# Side-chain swaps in a minibinder against a BAH domain-containing protein

Target, a BAH domain-containing protein from Phaseoleae (possibly a single domain of it): MKNVPFVVGDHVTMRPPDTNKPPYVARVEKIEPCRKNDVKVHVRWYYRPEDSIGGRRRFHGVKELFLSDHYDVQSAHAIEGKCVVHSFKNYTKLQDVAAEDYYYRFEYKAATGTFTPDRVVV

Starting minibinder, 63 residues: GMSDEEIRADAKEILREDFGVDDEEVIEMLLTFIVPGKTLPPPPETREDLREVLKELVDFFRQ

A model of the two together, with the target as the first chain:
Amino acid sequence: MKNVPFVVGDHVTMRPPDTNKPPYVARVEKIEPCRKNDVKVHVRWYYRPEDSIGGRRRFHGVKELFLSDHYDVQSAHAIEGKCVVHSFKNYTKLQDVAAEDYYYRFEYKAATGTFTPDRVVV
Amino acid sequence: GMSDEEIRADAKEILREDFGVDDEEVIEMLLTFIVPGKTLPPPPETREDLREVLKELVDFFRQ
């Protein structure tokens, strides 16, 4: 078990149900006030392009995630570590990109597969 | 493959000539998806590859 201190607002990686899959990424929205072995955290999921309705497209970045509207409750025991999910602007300013660095540039509606902001006049 | 400079120059030409994208701010925004350093998919190997990626990108925004 890893003793990883975290607070509301942190980004975390979480154990996927299939060990052949990359870890899930989430933002911690709320930590339930509980001190027993069953601490629960409320999370907001980031989706990998592969997991979206439209799938990964060629213009999606390797470290790109979508900030979804999918909220969930998970055991704190599923947290594998911390990560950082940057705005795209801040991500491009990084001197070096580490394994735990990600970014988003779209919000994603999980039920419909739609993105915001959208409809830039092109 | 293509160098970053070739990708940038060819992408602007394709956007203007093939897709009618002339607004420089829009062009620069679209280039942030394909002319990268740190984060991006493997670079296009040929101009035809680049055109296909740009078509997908333009179609995504025009939906």
């Amino acid at each position: 078990m890893k003793n990883v201190p975290f607070v509301v607002g942190d980004h975390v990686t979480m154990r996927p149900p299939d060990t052949n899959k990359p870890p899930y990424v989430a933002r911690v929205e709320k930590i339930e006030p509980c001190r027993k072995n069953d601490v629960k955290v409320h999370v907001r999921w980031y989706y990998r392009p592969e997991d979206s309705i439209g799938g990964r497209r060629r213009f999606h970045g390797v470290k790109e995630l979508f900030l979804s509207d999918h909220y969930d409750v998970q055991s704190a025991h599923a947290i594998e570590g911390k990560c950082v999910v940057h705005s795209f602007k801040n991500y491009t300013k990084l001197q070096d990109v580490a394994a735990e660095d990600y970014y988003y540039r779209f919000e994603y509606k999980a039920a419909t597969g739609t993105f915001t902001p959208d409809r830039v006049v092109v | 493959g293509m160098s970053d400079e070739e990708i940038r120059a060819d992408a602007k030409e394709i956007l203007r000539e093939d897709f009618g994208v002339d607004d420089e701010e829009v062009i620069e925004m679209l280039l942030t998806f394909i002319v990268p350093g740190k984060t991006l998919p493997p670079p296009p190997e040929t101009r035809e590859d680049l055109r296909e990626v740009l078509k997908e990108l333009v179609d995504f925004f025009r939906q």

The site on the target consisted largely of loops, including the stretch from Arg56 to Val62, Arg105, and the end of the chain from Val120 to Val122. Strand residues Tyr103, Phe106 and Phe115 and helical residues Phe88 and Tyr91 also contributed. The binder faced this surface with its second and third helices and the loop between them.

All structures and binding effects described here were computational predictions, and none was measured experimentally. In each round, a script made one or more swaps in the working design, meaning the best design up to that point, and the variant was compared with it. Swaps always refer to binder positions.

## The second and third helices

In round 1, predicted binding to the target after V53L was essentially unchanged. Val53, in the binder's third helix, rested against target Arg58, and the longer leucine reached target Phe59 as well. The added contact brought no evident benefit, and the working design kept valine.

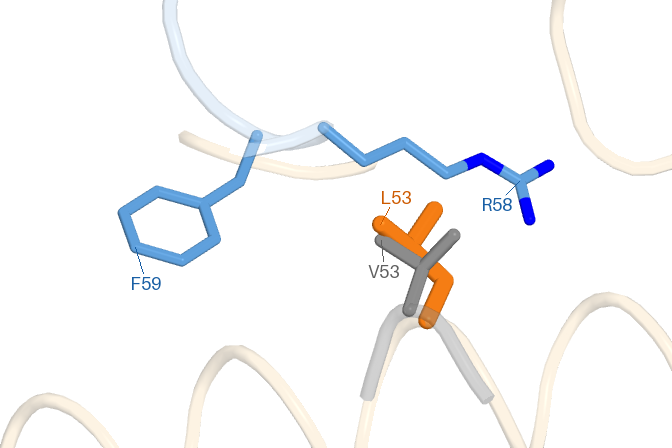
Close-up of V53L with target Arg58 and Phe59, showing the old side chain in gray, the new one in orange and target residues in blue. Only one of the repeated predictions is pictured each time, with dashes for its possible hydrogen bonds; a bond that most other predictions lack is treated as absent in the text.

The predicted effect of P42L/F60E, in round 2, was much weaker binding. Binder loop position 42 had no steady target contact as either proline or leucine. Phe60, in the third helix, had nestled against target Phe59, Phe106 and Phe115. Glutamate formed a salt bridge with target Arg57 but, of those rings, touched only Phe59. Placing a charge in an aromatic cluster probably cost more than the salt bridge returned, although the swaps were not separated. Both were discarded.

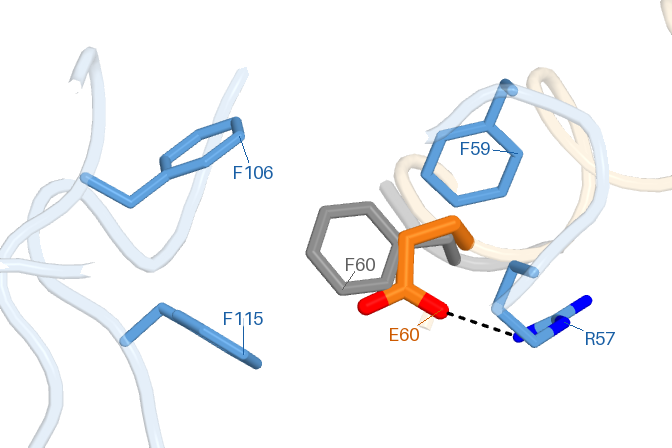
F60E is shown with target Arg57, Phe59, Phe106 and Phe115.

Applied to the working design in round 3, M29R/V58T was predicted to disfavor binding. Position 29 in the second helix still met target Val120, and position 58 in the third still met target Val122, but both now offered more polar groups to nonpolar partners. Elsewhere, binder Thr32 lost its hydrogen bond to target Arg105, binder Phe33 left target Phe59, and binder Lys38 lost its hydrogen bond to the backbone of target Leu94. These losses suggested a shift in how the binder sat, and neither swap was kept.

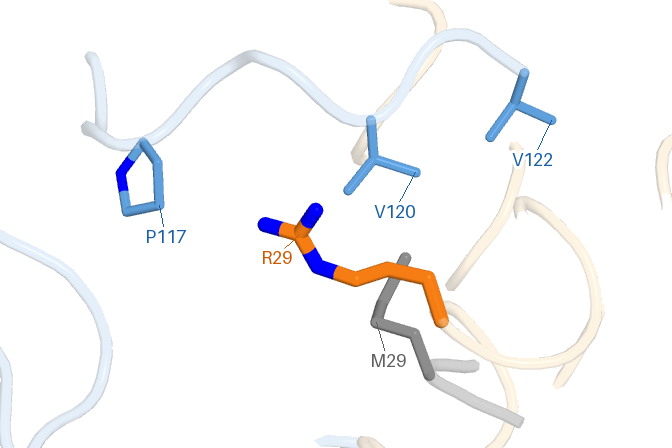
M29R is shown with target Pro117, Val120 and Val122.

## The connecting loop and its flanking helices

The I34V/T39L variant of round 4 looked, in the prediction, like a better binder than the working design. Position 34, in the second helix, made no steady target contact before or after. In the loop, Thr39 had formed a main-chain hydrogen bond with the backbone of target Val62, whereas Leu39 lay against target Phe88 and Tyr91. Covering these rings with a nonpolar side chain was a plausible source of the gain, though an indirect contribution from Val34 could not be excluded. Both swaps entered the working design.

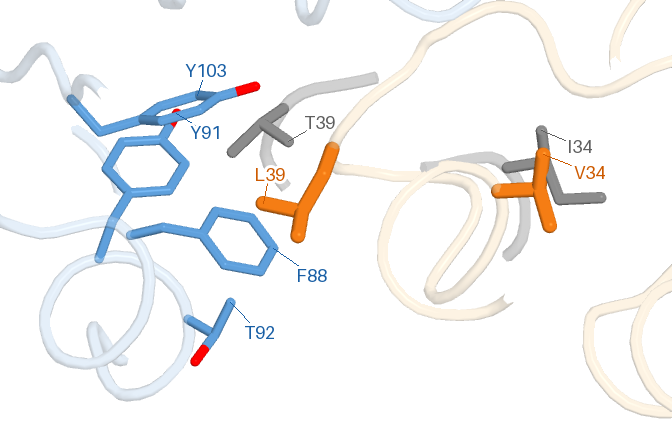
T39L and I34V are shown with target Phe88, Tyr91, Thr92 and Tyr103.

Round 5 compared D49E/L57K with the updated working design, and its computed binding was judged far worse. In the third helix, Asp49 had only grazed target Arg58, while Leu57 had pressed against target Phe59. The variant could not be placed reliably on the target, so its contacts were unknown. Replacing leucine with a charged lysine beside an aromatic ring, near several target arginines, seemed the likelier cause. The pair was rejected.

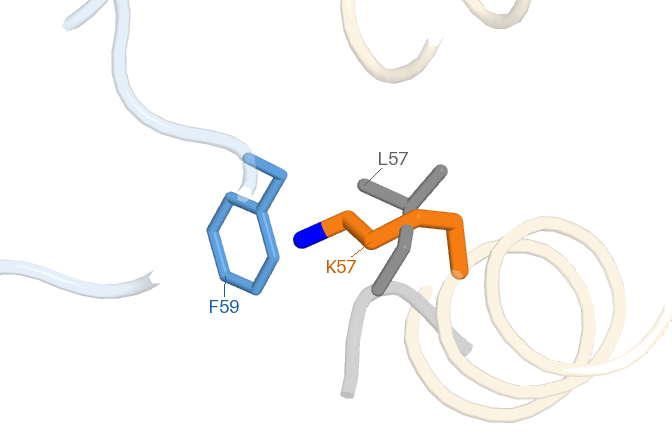
L57K is shown with target Phe59.

In round 6, predicted binding after F33S/L57K was greatly reduced. Phe33, in the second helix, had spanned target Phe59, Arg105 and Phe106, sharing Phe59 with binder Leu57. Again no dependable bound arrangement emerged. A small polar serine and a charged lysine would be expected to strip much of the nonpolar cover from this patch, but their separate effects were unresolved. Neither was retained.

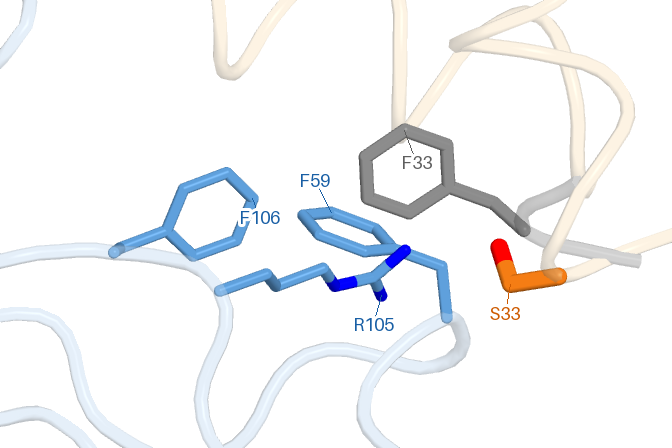
F33S is shown with target Phe59, Arg105 and Phe106.

The expected effect of F33M/L57F, in round 7, was much weaker binding. Both of these binder positions facing target Phe59 stayed hydrophobic, yet the model again could not settle on a placement. Nonpolar character alone therefore seemed insufficient: methionine lacks the flat face of Phe33, and a ring at position 57 may have crowded the space that leucine filled. The working design stayed as it was.

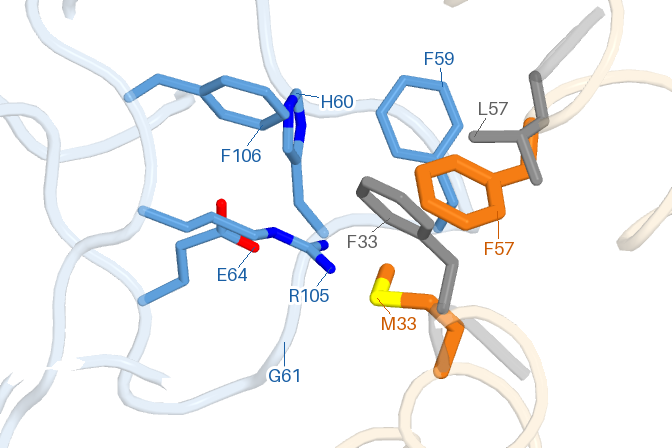
F33M and L57F are shown with target Phe59, His60, Gly61, Glu64, Arg105 and Phe106.

Applied in round 8, M29L was neutral for modelled binding. Leucine preserved methionine's contact with target Val120, and binder Val58 picked up a contact with target Val122. This second-helix position apparently accepted either nonpolar side chain of similar size. With no clear gain, methionine remained.

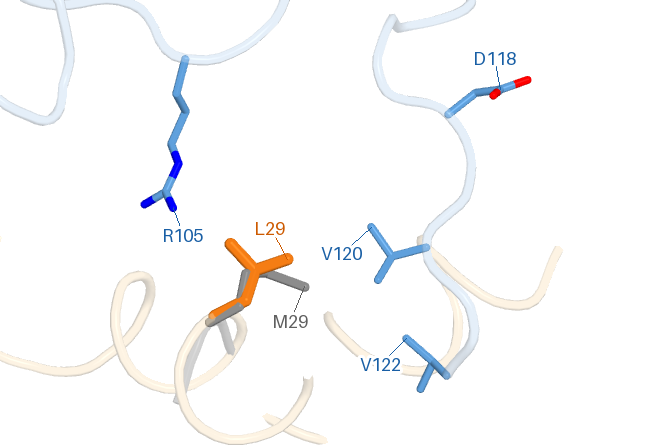
M29L is shown with target Arg105, Asp118, Val120 and Val122.

## Around the target loop from Arg56 to Val62

In round 9, the modelled F33Y/E52Q variant looked like a worse binder than the working design. Tyr33 still met target Phe59, Arg105 and Phe106. In the third helix, however, the salt bridge from Glu52 to target Arg58 gave way to a glancing contact from neutral glutamine, and binder Phe61 separated from target Phe106. The missing charge pair, the added hydroxyl in a largely nonpolar patch, or both could have been responsible. Both swaps were dropped.

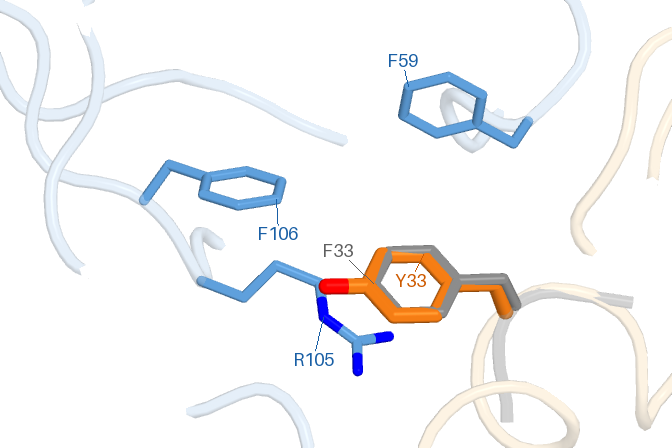
F33Y is shown with target Phe59, Arg105 and Phe106.

Round 10 set P42E against the working design, and its predicted binding was judged far better. Pro42, in the binder loop, had made no lasting target contact, whereas Glu42 hydrogen-bonded through its backbone to target Arg58. That arginine also changed its salt-bridge partner from binder Glu52 to binder Asp49.

Proline restricts backbone geometry, so its removal may have let the loop settle against the target. Negative charge may also have suited the run of target arginines at positions 56 to 58. The earlier leucine at position 42 had made no steady contact, which suggested that removing proline was not sufficient, although F60E confounded that comparison. P42E was carried forward.

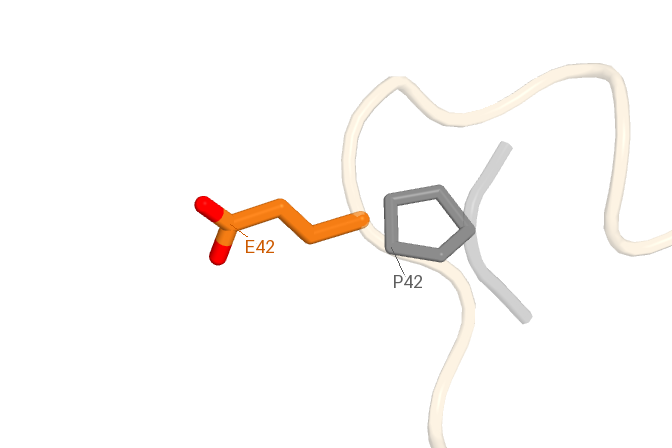
P42E is shown alone, with no target residue close enough to be drawn.

In round 11, computed binding after E56F was sharply reduced. Glu56, in the third helix, had formed a salt bridge with target Arg57 and a hydrogen bond to the backbone of target Arg58, while lying along Arg58 and Phe59. Phenylalanine retained only the contact with Phe59. A ring cannot supply the polar interactions of a carboxylate, which probably explained the loss, and glutamate was kept.

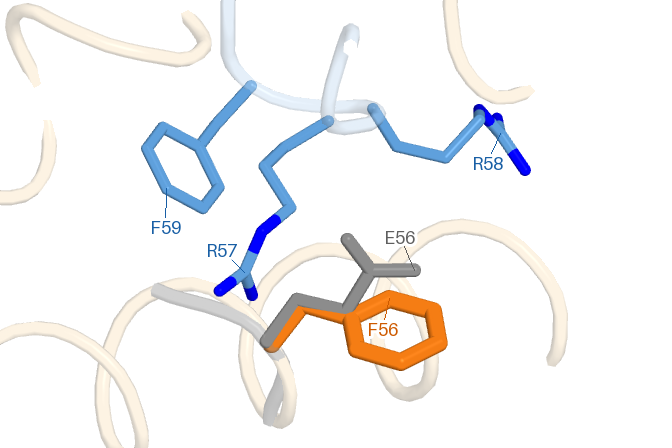
E56F is shown with target Arg57, Arg58 and Phe59.

With L40F, in round 12, binding was expected to become neither stronger nor weaker. Leu40, in the binder loop, touched target Phe59, and the larger ring extended to His60 and Gly61. Binder Leu30 gained contact with target Val122, and binder Glu42 gained packing and a salt bridge with target Arg58. Meanwhile, binder Val53 left target Phe59, and binder Glu56 lost both its packing against Arg58 and its hydrogen bond to that residue's backbone. Gains and losses appeared to cancel, and leucine stayed.

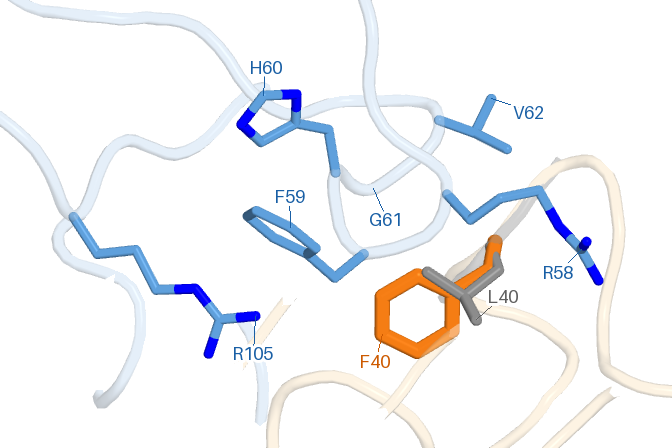
L40F is shown with target Arg58, Phe59, His60, Gly61, Val62 and Arg105.

## Positions facing target Arg105 and Arg58

Applied to the working design in round 13, F33L was predicted to disfavor binding strongly. Leucine kept the contact with target Arg105 but reached neither Phe59 nor Phe106, and binder Thr32 lost its hydrogen bond to Arg105. This swap isolated position 33, and it suggested that a smaller aliphatic side chain could not bridge the target's rings as phenylalanine did. It was not adopted.

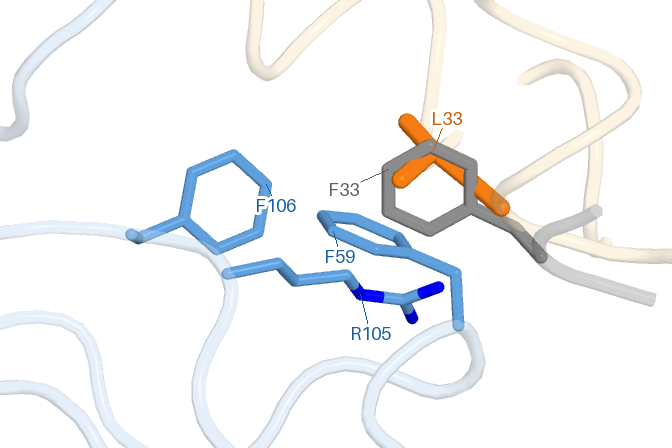
F33L is shown with target Phe59, Arg105 and Phe106.

The L39Q/L57M variant of round 14 looked like a poorer binder in the computed comparison. In the working design, Leu39 now touched target Phe88 and shared a backbone hydrogen bond with target Val62. Glutamine kept both and added hydrogen bonds to target Tyr103 and Arg105, while Met57 still met target Phe59. Binder Leu30 also gained contact with target Val122, and binder Glu56 gained packing and a main-chain hydrogen bond with target Arg57.

These contacts did not explain the decline. Taking a polar amide out of water or ordering a flexible methionine might have carried a cost. Both leucines were retained.

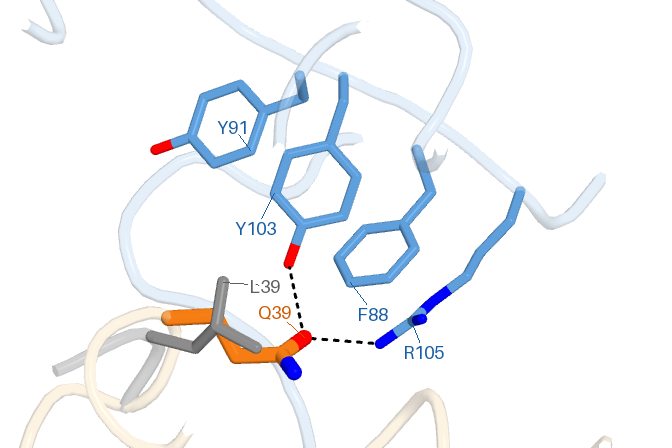
L39Q is shown with target Phe88, Tyr91, Tyr103 and Arg105.

Round 15 weighed E42D against the working design, and its modelled binding was judged equivalent. Aspartate preserved both the negative charge and the hydrogen bond from the binder loop's backbone to target Arg58. The length of the acidic side chain thus seemed to matter little, and glutamate stayed in place.

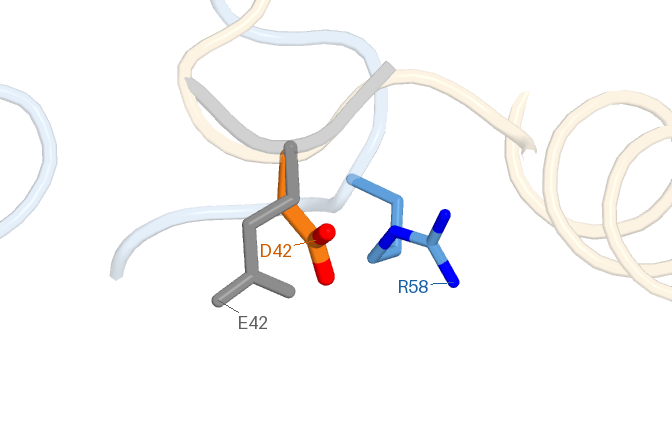
E42D is shown with target Arg58.

In round 16, predicted binding after F33R was greatly reduced. Arginine formed a salt bridge with target Glu64 and still lay against target Arg105 and Phe106, but it lost Phe59 and brought a positive charge close to Arg105. Repulsion and the missing aromatic contact probably outweighed the new charge pair, and the swap was rejected.

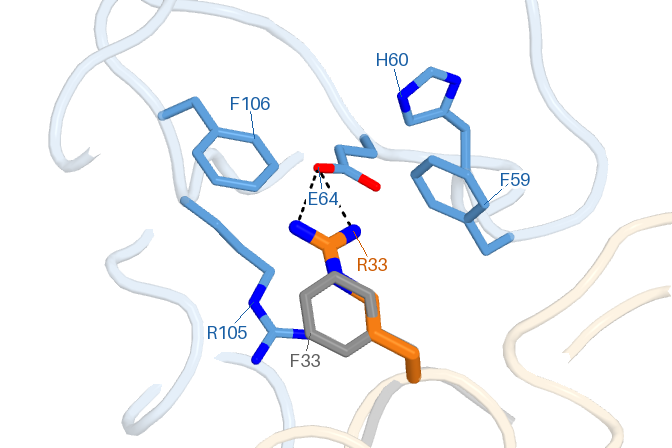
F33R is shown with target Phe59, His60, Glu64, Arg105 and Phe106.

## The interface as a whole

The best design overall carried I34V/T39L/P42E: GMSDEEIRADAKEILREDFGVDDEEVIEMLLTFVVPGKLLPEPPETREDLREVLKELVDFFRQ

It was predicted to bind far better than the starting design, and its interface was modelled with confidence.

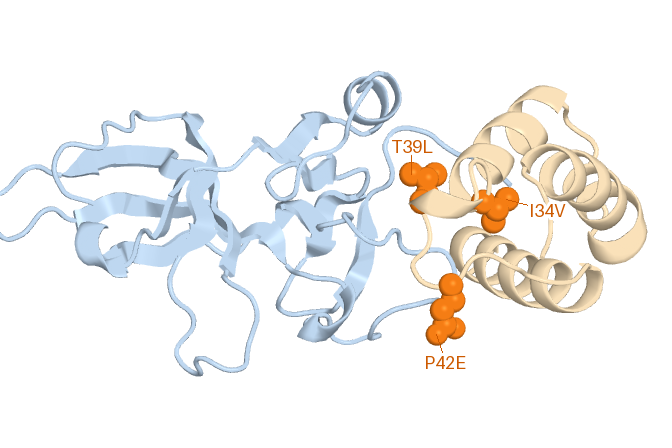
The whole final complex is shown with the target in pale blue, the binder in pale orange and the side chains changed by I34V/T39L/P42E as orange spheres.

The predictions favored a closely fitted nonpolar core over target Phe59, Phe106 and Phe115, built from binder Phe33, Leu57 and Phe60. The evidence was most direct for phenylalanine at position 33, since positions 57 and 60 were changed only in paired swaps. Nearer the edges, they favored leucine at position 39 against target Phe88, introduced together with Val34, and accepted methionine or leucine at position 29 against target Val120. Larger nonpolar side chains at positions 40 and 53 were tolerated without predicted benefit.

Opposite target Arg57 and Arg58, the predictions favored acidic binder residues: glutamate at position 56, and glutamate or aspartate in place of proline at position 42. Binder Asp49 supplied a salt bridge to Arg58 in the final model. The predictions disfavored variants that put charge into the aromatic core, replaced the ring at position 33, or traded the polar interactions of Glu56 for hydrophobic bulk. Extra hydrogen bonds or salt bridges were not, by themselves, a reliable sign of better predicted binding.